Nanobody variants against the fibronectin type III domain of human FNDC8

How can a binder cover exposed hydrophobic side chains while satisfying the polar and charged groups among them? That is the problem posed by this site on the fibronectin type III domain of human fibronectin type III domain-containing protein 8 (FNDC8), where strands and loops set leucine, proline and tryptophan alongside glutamine and arginine.

Target sequence: PDTPFIFEHTVNNSTAVISWTYALGKQPVSFYQLLLQEVAKTQENELPEAKNRPWIFNKILGTTVKLMELKPNTCYCLSVRAANTAGVGKWCKPYKFATLAT

Starting nanobody (VHH) sequence: ELQLVESGGGLVQAGGSLTVSCAASGSTEDIWVLGWSRQAPGKERELVAEISVLGNVRYADTVKGRFTISRDNAKNTLYLQMNSLKPEDTAMYYCAAISARSRDPYPFDYWGQGTQVTVSG

Folding the sequences together gives this model.
Amino acid sequence: PDTPFIFEHTVNNSTAVISWTYALGKQPVSFYQLLLQEVAKTQENELPEAKNRPWIFNKILGTTVKLMELKPNTCYCLSVRAANTAGVGKWCKPYKFATLAT
Amino acid sequence: ELQLVESGGGLVQAGGSLTVSCAASGSTEDIWVLGWSRQAPGKERELVAEISVLGNVRYADTVKGRFTISRDNAKNTLYLQMNSLKPEDTAMYYCAAISARSRDPYPFDYWGQGTQVTVSG
């Protein structure tokens, strides 16, 4: 399937709602997968630094998800890919956001 | 099945540079962290550097600023550029991978056979 494109997010201090485009392909999408990773605020070097290993969210059936229990005032990086009966697509360009302060 | 094959190790003088490579083949679609660990004689294996499929990196404090991890997704190849090498960097360097998992912390569950890096003073 095609690579999803993330076009919208909304955040507060502990949640984020992420939306992406439906991945077109020869077969209907069966599900999406999302990777989420806490990252350092990149102020002093050009390498993106991770705070933890990424979390995976499997078997997302729609094109939007609410991420819960996030740390406040914290930077995150995520990507989404689609899967259908023919296999998995490529991960989209990593998407960054930050939660609000408490 | 995922296979990892390291190359590029060798002998280098202190202060020198060396790049080691790791070719990944097989079931690469399920990898979401690739990394390098090393084991010096008489010591425990330690994390050197890792990179997630998102492109975010982590380094051991002992190598930060000197080593650079990178990945070529088109070639399924992981690199470690090592600069300003010291005798204490002498070790067997292992490529490793984490498959998709939901537990924290994840152990590396795939390992290569290693490539020897020797830094002479």
């Amino acid at each position: 399937p095609d690579t999803p494109f993330i076009f919208e997010h909304t955040v507060n201090n502990s949640t984020a709602v992420i939306s992406w485009t439906y991945a077109l392909g020869k077969q209907p999408v069966s599900f999406y997968q999302l990777l989420l990773q806490e990252v350092a605020k990149t102020q002093e070097n050009e390498l993106p630094e991770a705070k933890n290993r990424p979390w995976i969210f499997n078997k997302i059936l729609g094109t939007t998800v609410k991420l819960m229990e996030l740390k406040p005032n914290t930077c995150y990086c995520l990507s989404v890919r689609a899967a259908n009966t023919a296999g998995v697509g490529k991960w989209c360009k990593p998407y960054k956001f930050a939660t609000l302060a408490t | 099945e995922l296979q990892l094959v390291e190359s590029g190790g060798g002998l280098v003088q202190a202060g020198g540079s060396l790049t080691v490579s790791c070719a990944a083949s097989g079931s690469t679609e399920d990898i979401w962290v690739l990394g390098w660990s090393r084991q010096a004689p008489g010591k425990e294996r330690e994390l050197v550097a890792e990179i997630s499929v998102l492109g975010n990196v982590r380094y051991a404090d002992t190598v930060k600023g000197r080593f650079t991890i990178s990945r070529d997704n088109a070639k399924n190849t992981l690199y470690l550029q090592m600069n300003s090498l010291k005798p204490e960097d002498t070790a067997m360097y292992y490529c490793a991978a984490i498959s998709a998992r939901s537990r924290d912390p994840y152990p590396f569950d795939y390992w290569g056979q290693g490539t020897q890096v020797t830094v002479s003073g």

Residues are numbered sequentially along each chain, not by an antibody scheme. All edits are in the nanobody, whose binding loops are CDR1, CDR2 and CDR3. Every structure here, and every gain, loss or lack of change, is estimated by computation rather than measured.

1. What follows from changing asparagine 56 to lysine? In the starting design, this CDR2 residue hydrogen-bonds to the target's Gln37 and lies against its Val39, Ala50 and Cys77. Result: Predicted binding is weaker, and the edit is dropped. The complex cannot be modelled reliably, but a long, charged side chain probably suits this largely nonpolar spot poorly.

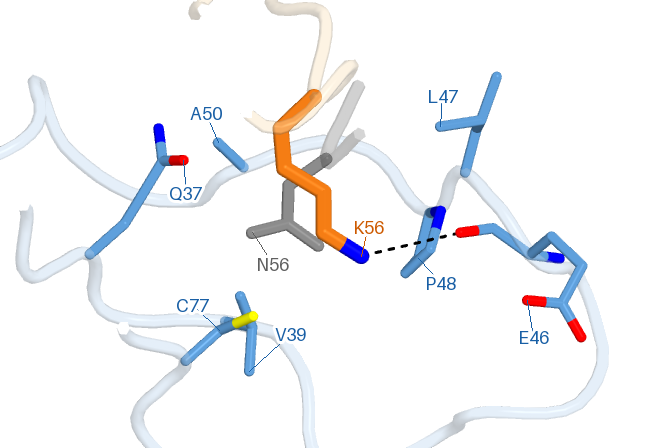
Asparagine 56 to lysine, with the old side chain gray, the new one orange, and target residues including Gln37, Val39 and Ala50 blue. These views use one predicted model apiece and draw its polar contacts as dashes; the text counts only contacts that most of the models share.

2. Does it help to change arginine 101 to asparagine in CDR3, where the arginine only grazes the target's Ile56? Result: Predicted affinity is about the same, so the starting design stays. Asn101 hydrogen-bonds to target Gln33, and binder Arg58 meets target Asn52, without evident benefit.

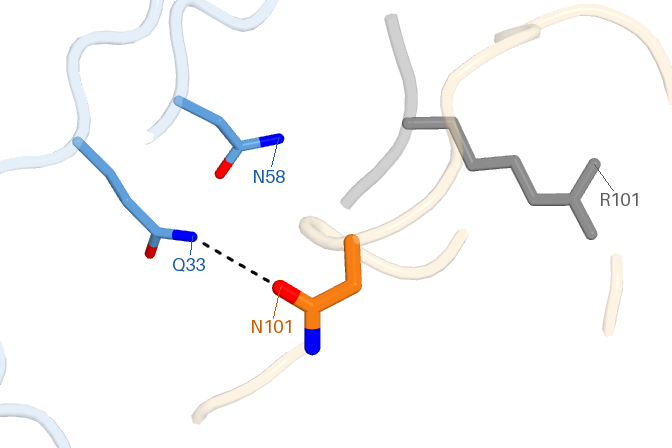
Arginine 101 to asparagine near target Gln33 and Asn58, with the old binder laid onto the new pose.

3. What about serine 52 to histidine? This CDR2 serine hydrogen-bonds to the target's Gln37 and rests on its Pro54. Result: The calculation disfavors the candidate, and serine stays. No dependable binding geometry emerges; the ring may be too large for a space where a small hydroxyl finds a partner.

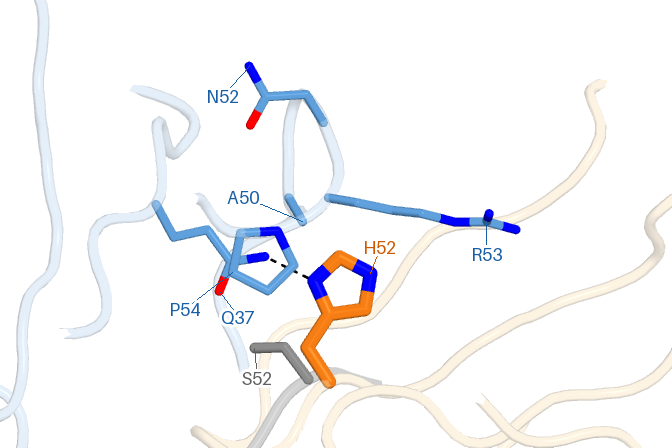
Serine 52 to histidine, with target Gln37, Arg53 and Pro54.

4. In CDR1, Asp30 makes marginal contact with the target's Arg81. How does changing aspartate 30 to tryptophan fare? Result: Predicted binding is essentially unchanged, and the edit is not kept. The indole reaches target Val88, but that added nonpolar contact appears to count for little.

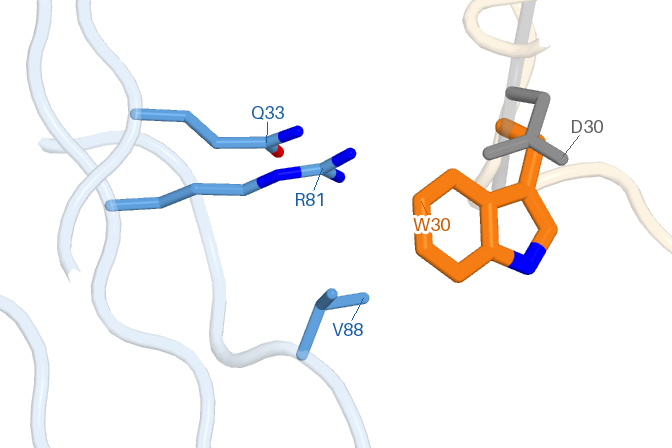
Aspartate 30 to tryptophan, with target Gln33, Arg81 and Val88.

5. What comes of pairing tyrosine 59 to threonine with tyrosine 106 to asparagine? Tyr59 in CDR2 brushes target Leu47, while Tyr106 in CDR3 has a backbone hydrogen bond to target Arg53. Result: Predicted affinity is higher, and both edits enter the best design so far. Thr59 has no consistent target contact and Asn106 only skims Arg53, so the contacts do not explain the gain, and neither edit can be credited alone.

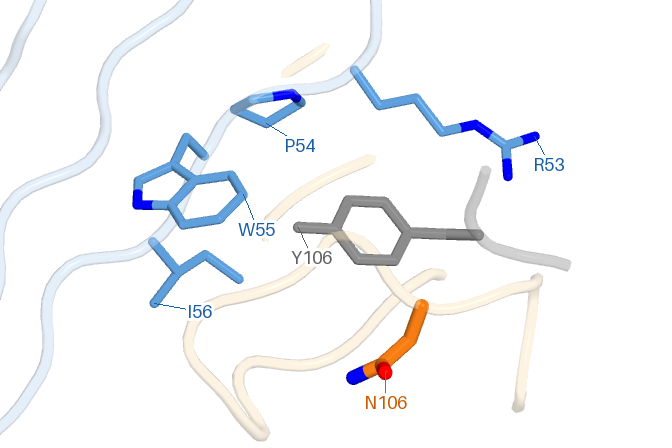
Tyrosine 106 to asparagine, with target Arg53, Pro54, Trp55 and Ile56.

6. What happens on changing asparagine 56 to alanine? The asparagine hydrogen-bonds to target Gln37 and touches target Val39 and Ala50. Result: The calculation favors this candidate, which becomes the best design so far. Ala56 sits against target Pro48 and Ala50, and binder Leu54 gains contact with Gln37. Packing is lost between binder Glu50 and target Arg53, and between binder Arg58 and target Ala50. A methyl group may fit this nonpolar stretch of loop well enough to outweigh the lost hydrogen bond.

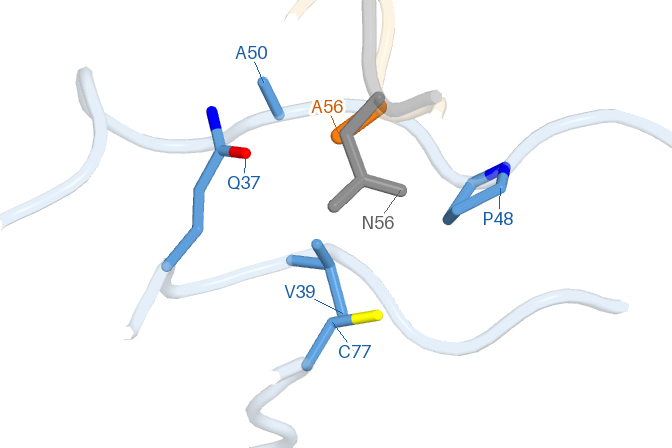
Asparagine 56 to alanine, with target Gln37, Val39, Pro48 and Ala50.

7. Does changing proline 107 to glutamate matter, given this CDR3 proline's slight contact with target Arg53? Result: The calculation shows no real preference, and proline stays. Glu107 also only grazes the arginine, forming no salt bridge despite the opposite charges.

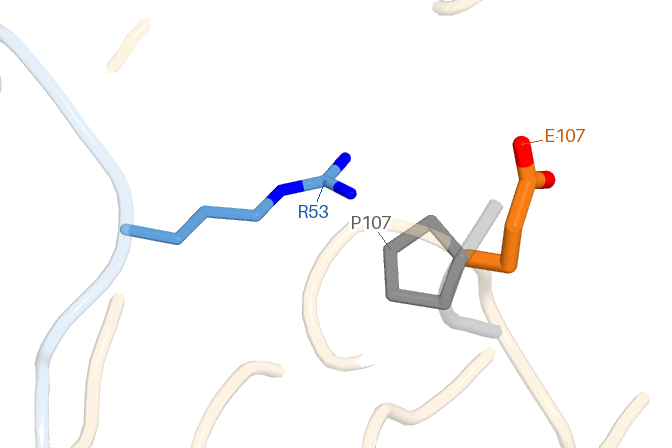
Proline 107 to glutamate, with target Arg53.

8. How do glutamate 29 to aspartate and alanine 56 to serine fare together? Glu29 in CDR1 has a backbone hydrogen bond to target Arg81 and leans on target Val88; Ala56 meets target Pro48 and Ala50. Result: Predicted binding is far weaker, and neither edit is kept. The binder's placement is uncertain, and this candidate alone cannot separate the two effects.

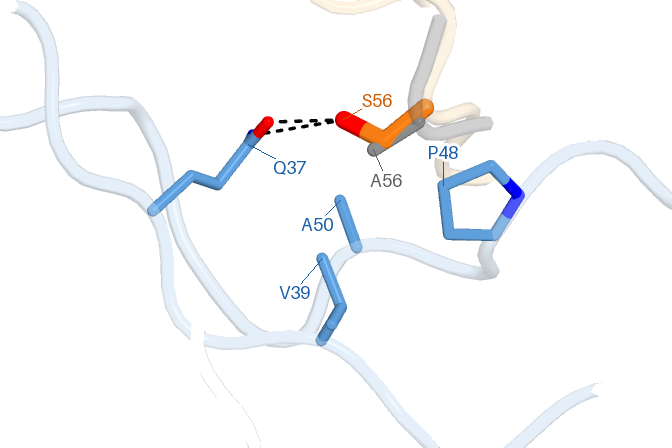
Alanine 56 to serine, with target Gln37, Val39, Pro48 and Ala50.

9. What does alanine 56 to serine do alone, replacing the methyl that meets target Pro48 and Ala50? Result: Predicted affinity is far lower, so alanine stays. There is no trustworthy pose, and this edit suffices to account for the previous loss. The hydroxyl may be buried without a partner, whereas the longer asparagine could reach target Gln37.

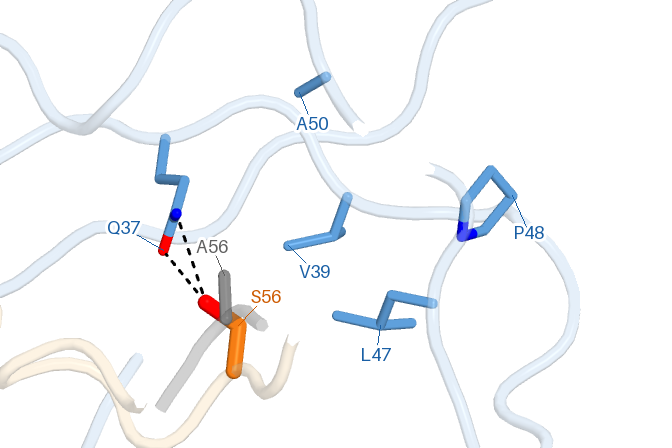
Alanine 56 to serine, with target Gln37, Leu47, Pro48 and Ala50.

10. Val53 in CDR2 rests against the target's Trp91. What is the effect of valine 53 to leucine? Result: The edit is disfavored by the calculation and set aside. Leu53 touches target Leu35 as well as Trp91, and binder Asp30 gains a salt bridge to target Arg81, but binder Glu29 leaves target Val88. The new contacts may come at the cost of shifting CDR1.

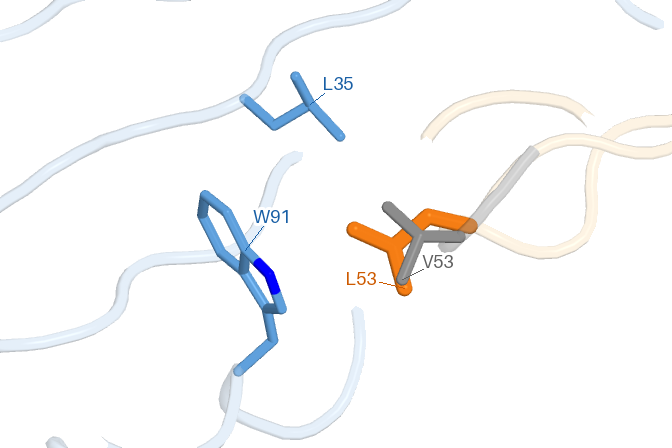
Valine 53 to leucine, with target Leu35 and Trp91.

11. What about glutamate 29 to phenylalanine with glycine 55 to isoleucine? Glu29 contacts target Arg81 and Val88, and Gly55 in CDR2 lightly touches target Leu47 and Pro48. Result: Predicted binding is weaker, and both edits are dropped. Phe29 preserves the old contacts, Ile55 lies against Leu47, and binder Asp30 forms a salt bridge with Arg81. These contacts do not explain the loss, though a branched residue replacing glycine could strain the loop.

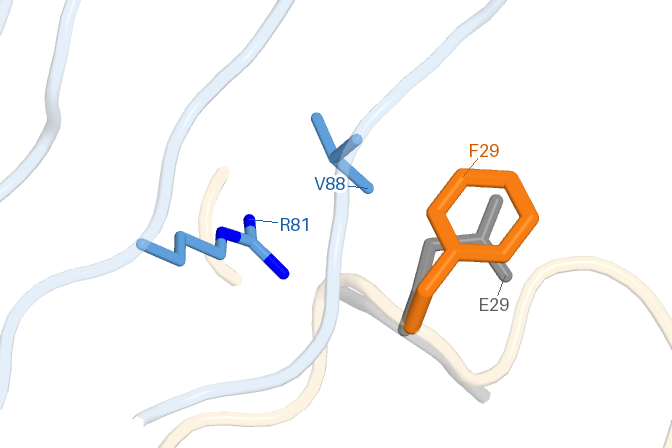
Glutamate 29 to phenylalanine, with target Arg81 and Val88.

12. What if valine 53 to leucine accompanies alanine 56 to serine? The valine touches target Trp91, and the alanine target Pro48 and Ala50. Result: The calculation strongly disfavors the pair, which is not kept. No reliable complex emerges, as with Ser56 alone, suggesting that leucine cannot offset the hydroxyl's cost.

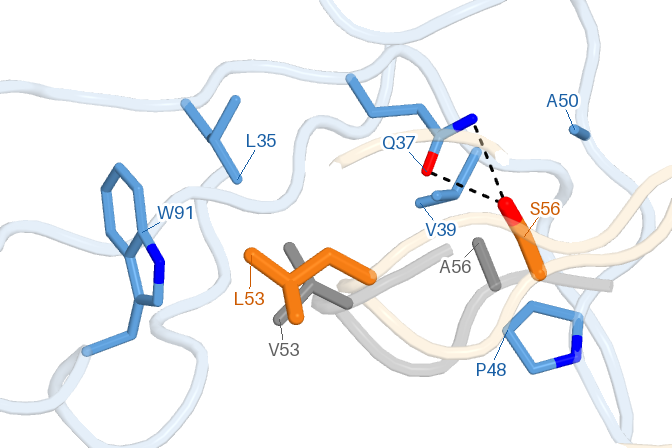
Alanine 56 to serine and valine 53 to leucine, with target Leu35, Pro48, Ala50 and Trp91.

13. How does proline 107 to glutamine fare, where the proline skims target Arg53? Result: Predicted affinity hardly moves, and proline remains. Glutamine makes the same faint contact as glutamate, so this position seems peripheral.

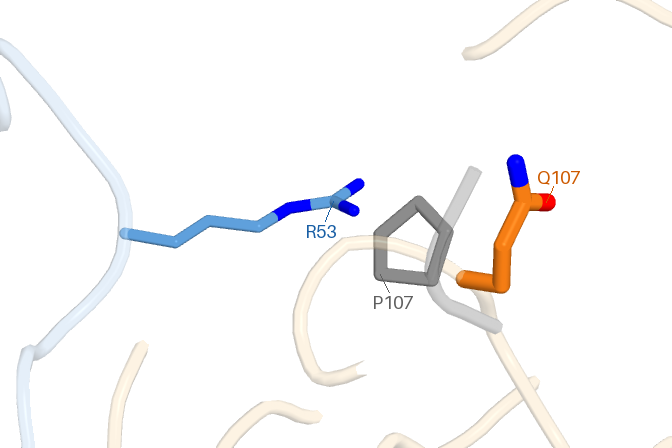
Proline 107 to glutamine, with target Arg53.

14. What follows from tryptophan 32 to isoleucine plus valine 53 to tryptophan? Trp32 in CDR1 covers target Leu35 and Ile56, while Val53 meets target Trp91. Result: Predicted binding is about level, and neither edit is adopted. Ile32 retains only Leu35, Trp53 stays on Trp91, and binder Asp30 gains a salt bridge to target Arg81. The edits may each be neutral or may cancel.

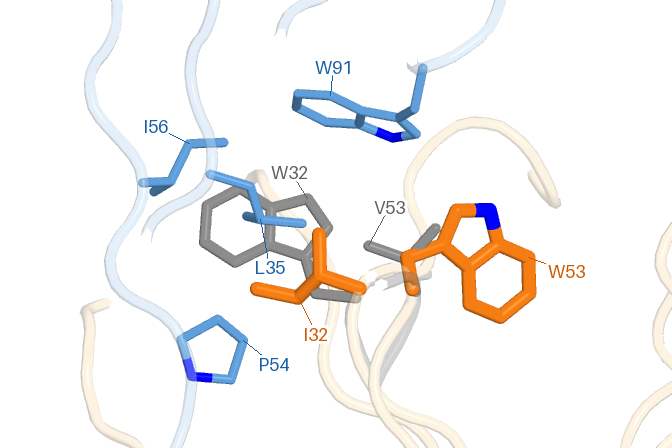
Tryptophan 32 to isoleucine and valine 53 to tryptophan, with target Leu35, Ile56 and Trp91.

15. Leu54 in CDR2 lies against the target's strand residues Leu35, Gln37, Cys77, Leu78 and Ser79. What does leucine 54 to tryptophan do? Result: Predicted affinity is much lower, and leucine stays. The binder cannot be placed with confidence, plausibly because the indole overfills a hollow that leucine fits.

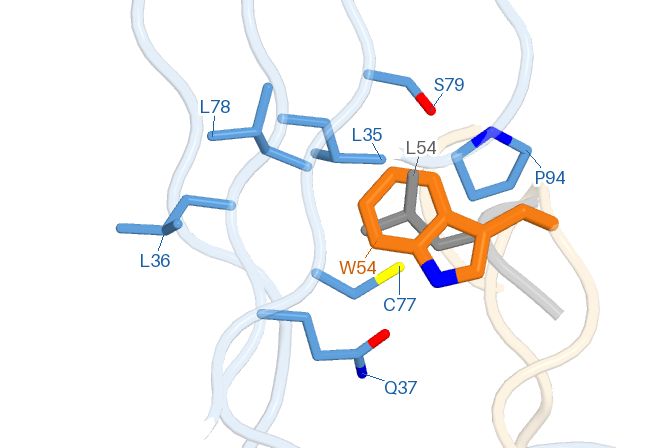
Leucine 54 to tryptophan, with target Leu35, Gln37, Cys77, Leu78 and Ser79.

16. Does valine 33 to leucine make a difference, where this CDR1 valine touches target Pro54? Result: The calculation rates the two about equally, so valine remains. Leu33 contacts target Arg53 instead, apparently an even trade.

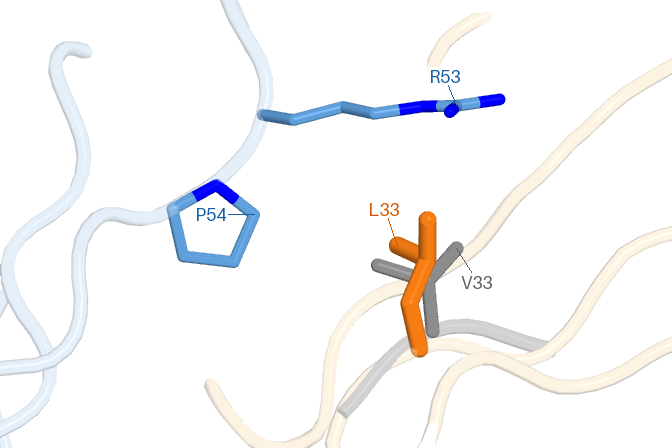
Valine 33 to leucine, with target Arg53 and Pro54.

17. What happens with tryptophan 32 to leucine, replacing the ring that covers target Leu35 and Ile56? Result: Predicted binding is stronger, making this the best design so far. Leu32 keeps only the Leu35 contact, and binder Leu54 loses touch with target Gln37. Lost contacts do not explain a gain, but leucine may settle against Leu35 more easily than the bulky indole.

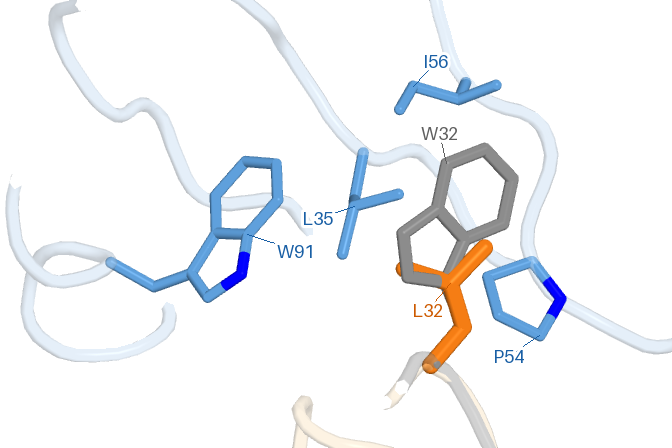
Tryptophan 32 to leucine, with target Leu35, Pro54, Ile56 and Trp91.

18. Pro105 in CDR3 has no lasting contact with the target. What comes of proline 105 to leucine? Result: Predicted affinity is much the same, and the edit is left out. Leu105 likewise finds no stable partner, and a new contact between binder Phe108 and target Arg53 brings no apparent advantage.

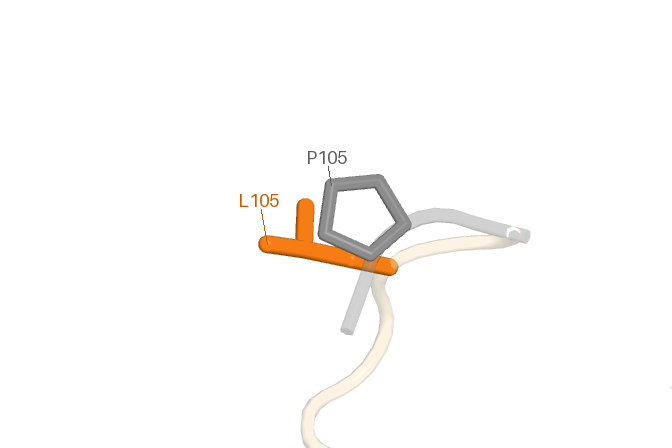
Proline 105 to leucine, with no target residue near enough to draw.

19. How does valine 33 to alanine fare alongside asparagine 106 to glutamate? Val33 touches target Pro54, and in the best design so far Asn106 has a backbone hydrogen bond to target Arg53. Result: Predicted binding is weaker, and both edits are dropped. Ala33 has no consistent target contact and Glu106 only brushes Arg53; either loss could be responsible.

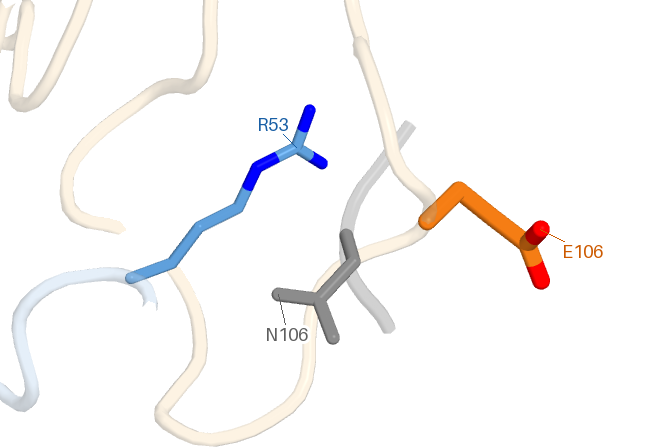
Asparagine 106 to glutamate, with target Arg53.

The best design overall is candidate 17, with far higher predicted affinity than the start. It carries tryptophan 32 to leucine, asparagine 56 to alanine, tyrosine 59 to threonine and tyrosine 106 to asparagine, and its interface is modelled with confidence.

Final sequence: ELQLVESGGGLVQAGGSLTVSCAASGSTEDILVLGWSRQAPGKERELVAEISVLGAVRTADTVKGRFTISRDNAKNTLYLQMNSLKPEDTAMYYCAAISARSRDPNPFDYWGQGTQVTVSG

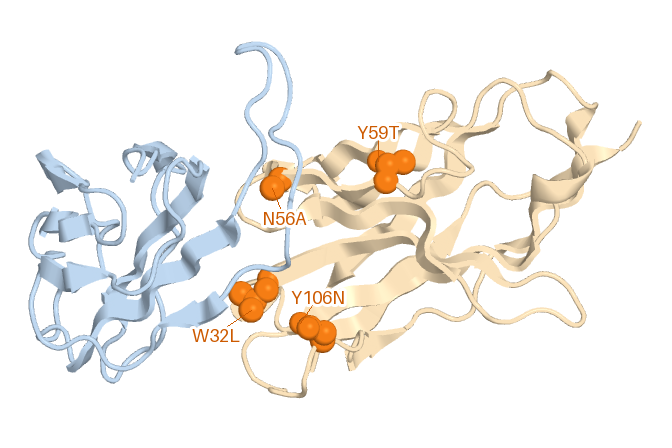
The whole final complex, with the target pale blue, the binder pale orange, and side chains that differ from the start as orange spheres.

What does this target want from a binder? The predictions favor an interface centred on compact CDR2 side chains: a small hydrogen-bonding Ser52 for target Gln37, Val53 against target Trp91, an aliphatic Leu54 on the strands, and a small, nonpolar Ala56 against target Pro48 and Ala50. Binder Val57 pairs its backbone with those same loop residues.

Around this core, the predictions favor leucine at binder position 32 against target Leu35, and accept valine or leucine at 33. In the final model, binder Glu29 holds target Arg81 and Val88, while target Arg53 is engaged by a salt bridge from binder Glu50, packing from Ile98 and a backbone hydrogen bond from Asn106.

The calculation argues against histidine at binder position 52, leucine at 53 and lysine at 56, and most strongly against tryptophan at 54 and serine at 56. The edits tried at 30, 101, 105 and 107 change little. Fit within the core appears to matter more to predicted binding than extra contacts around its edge.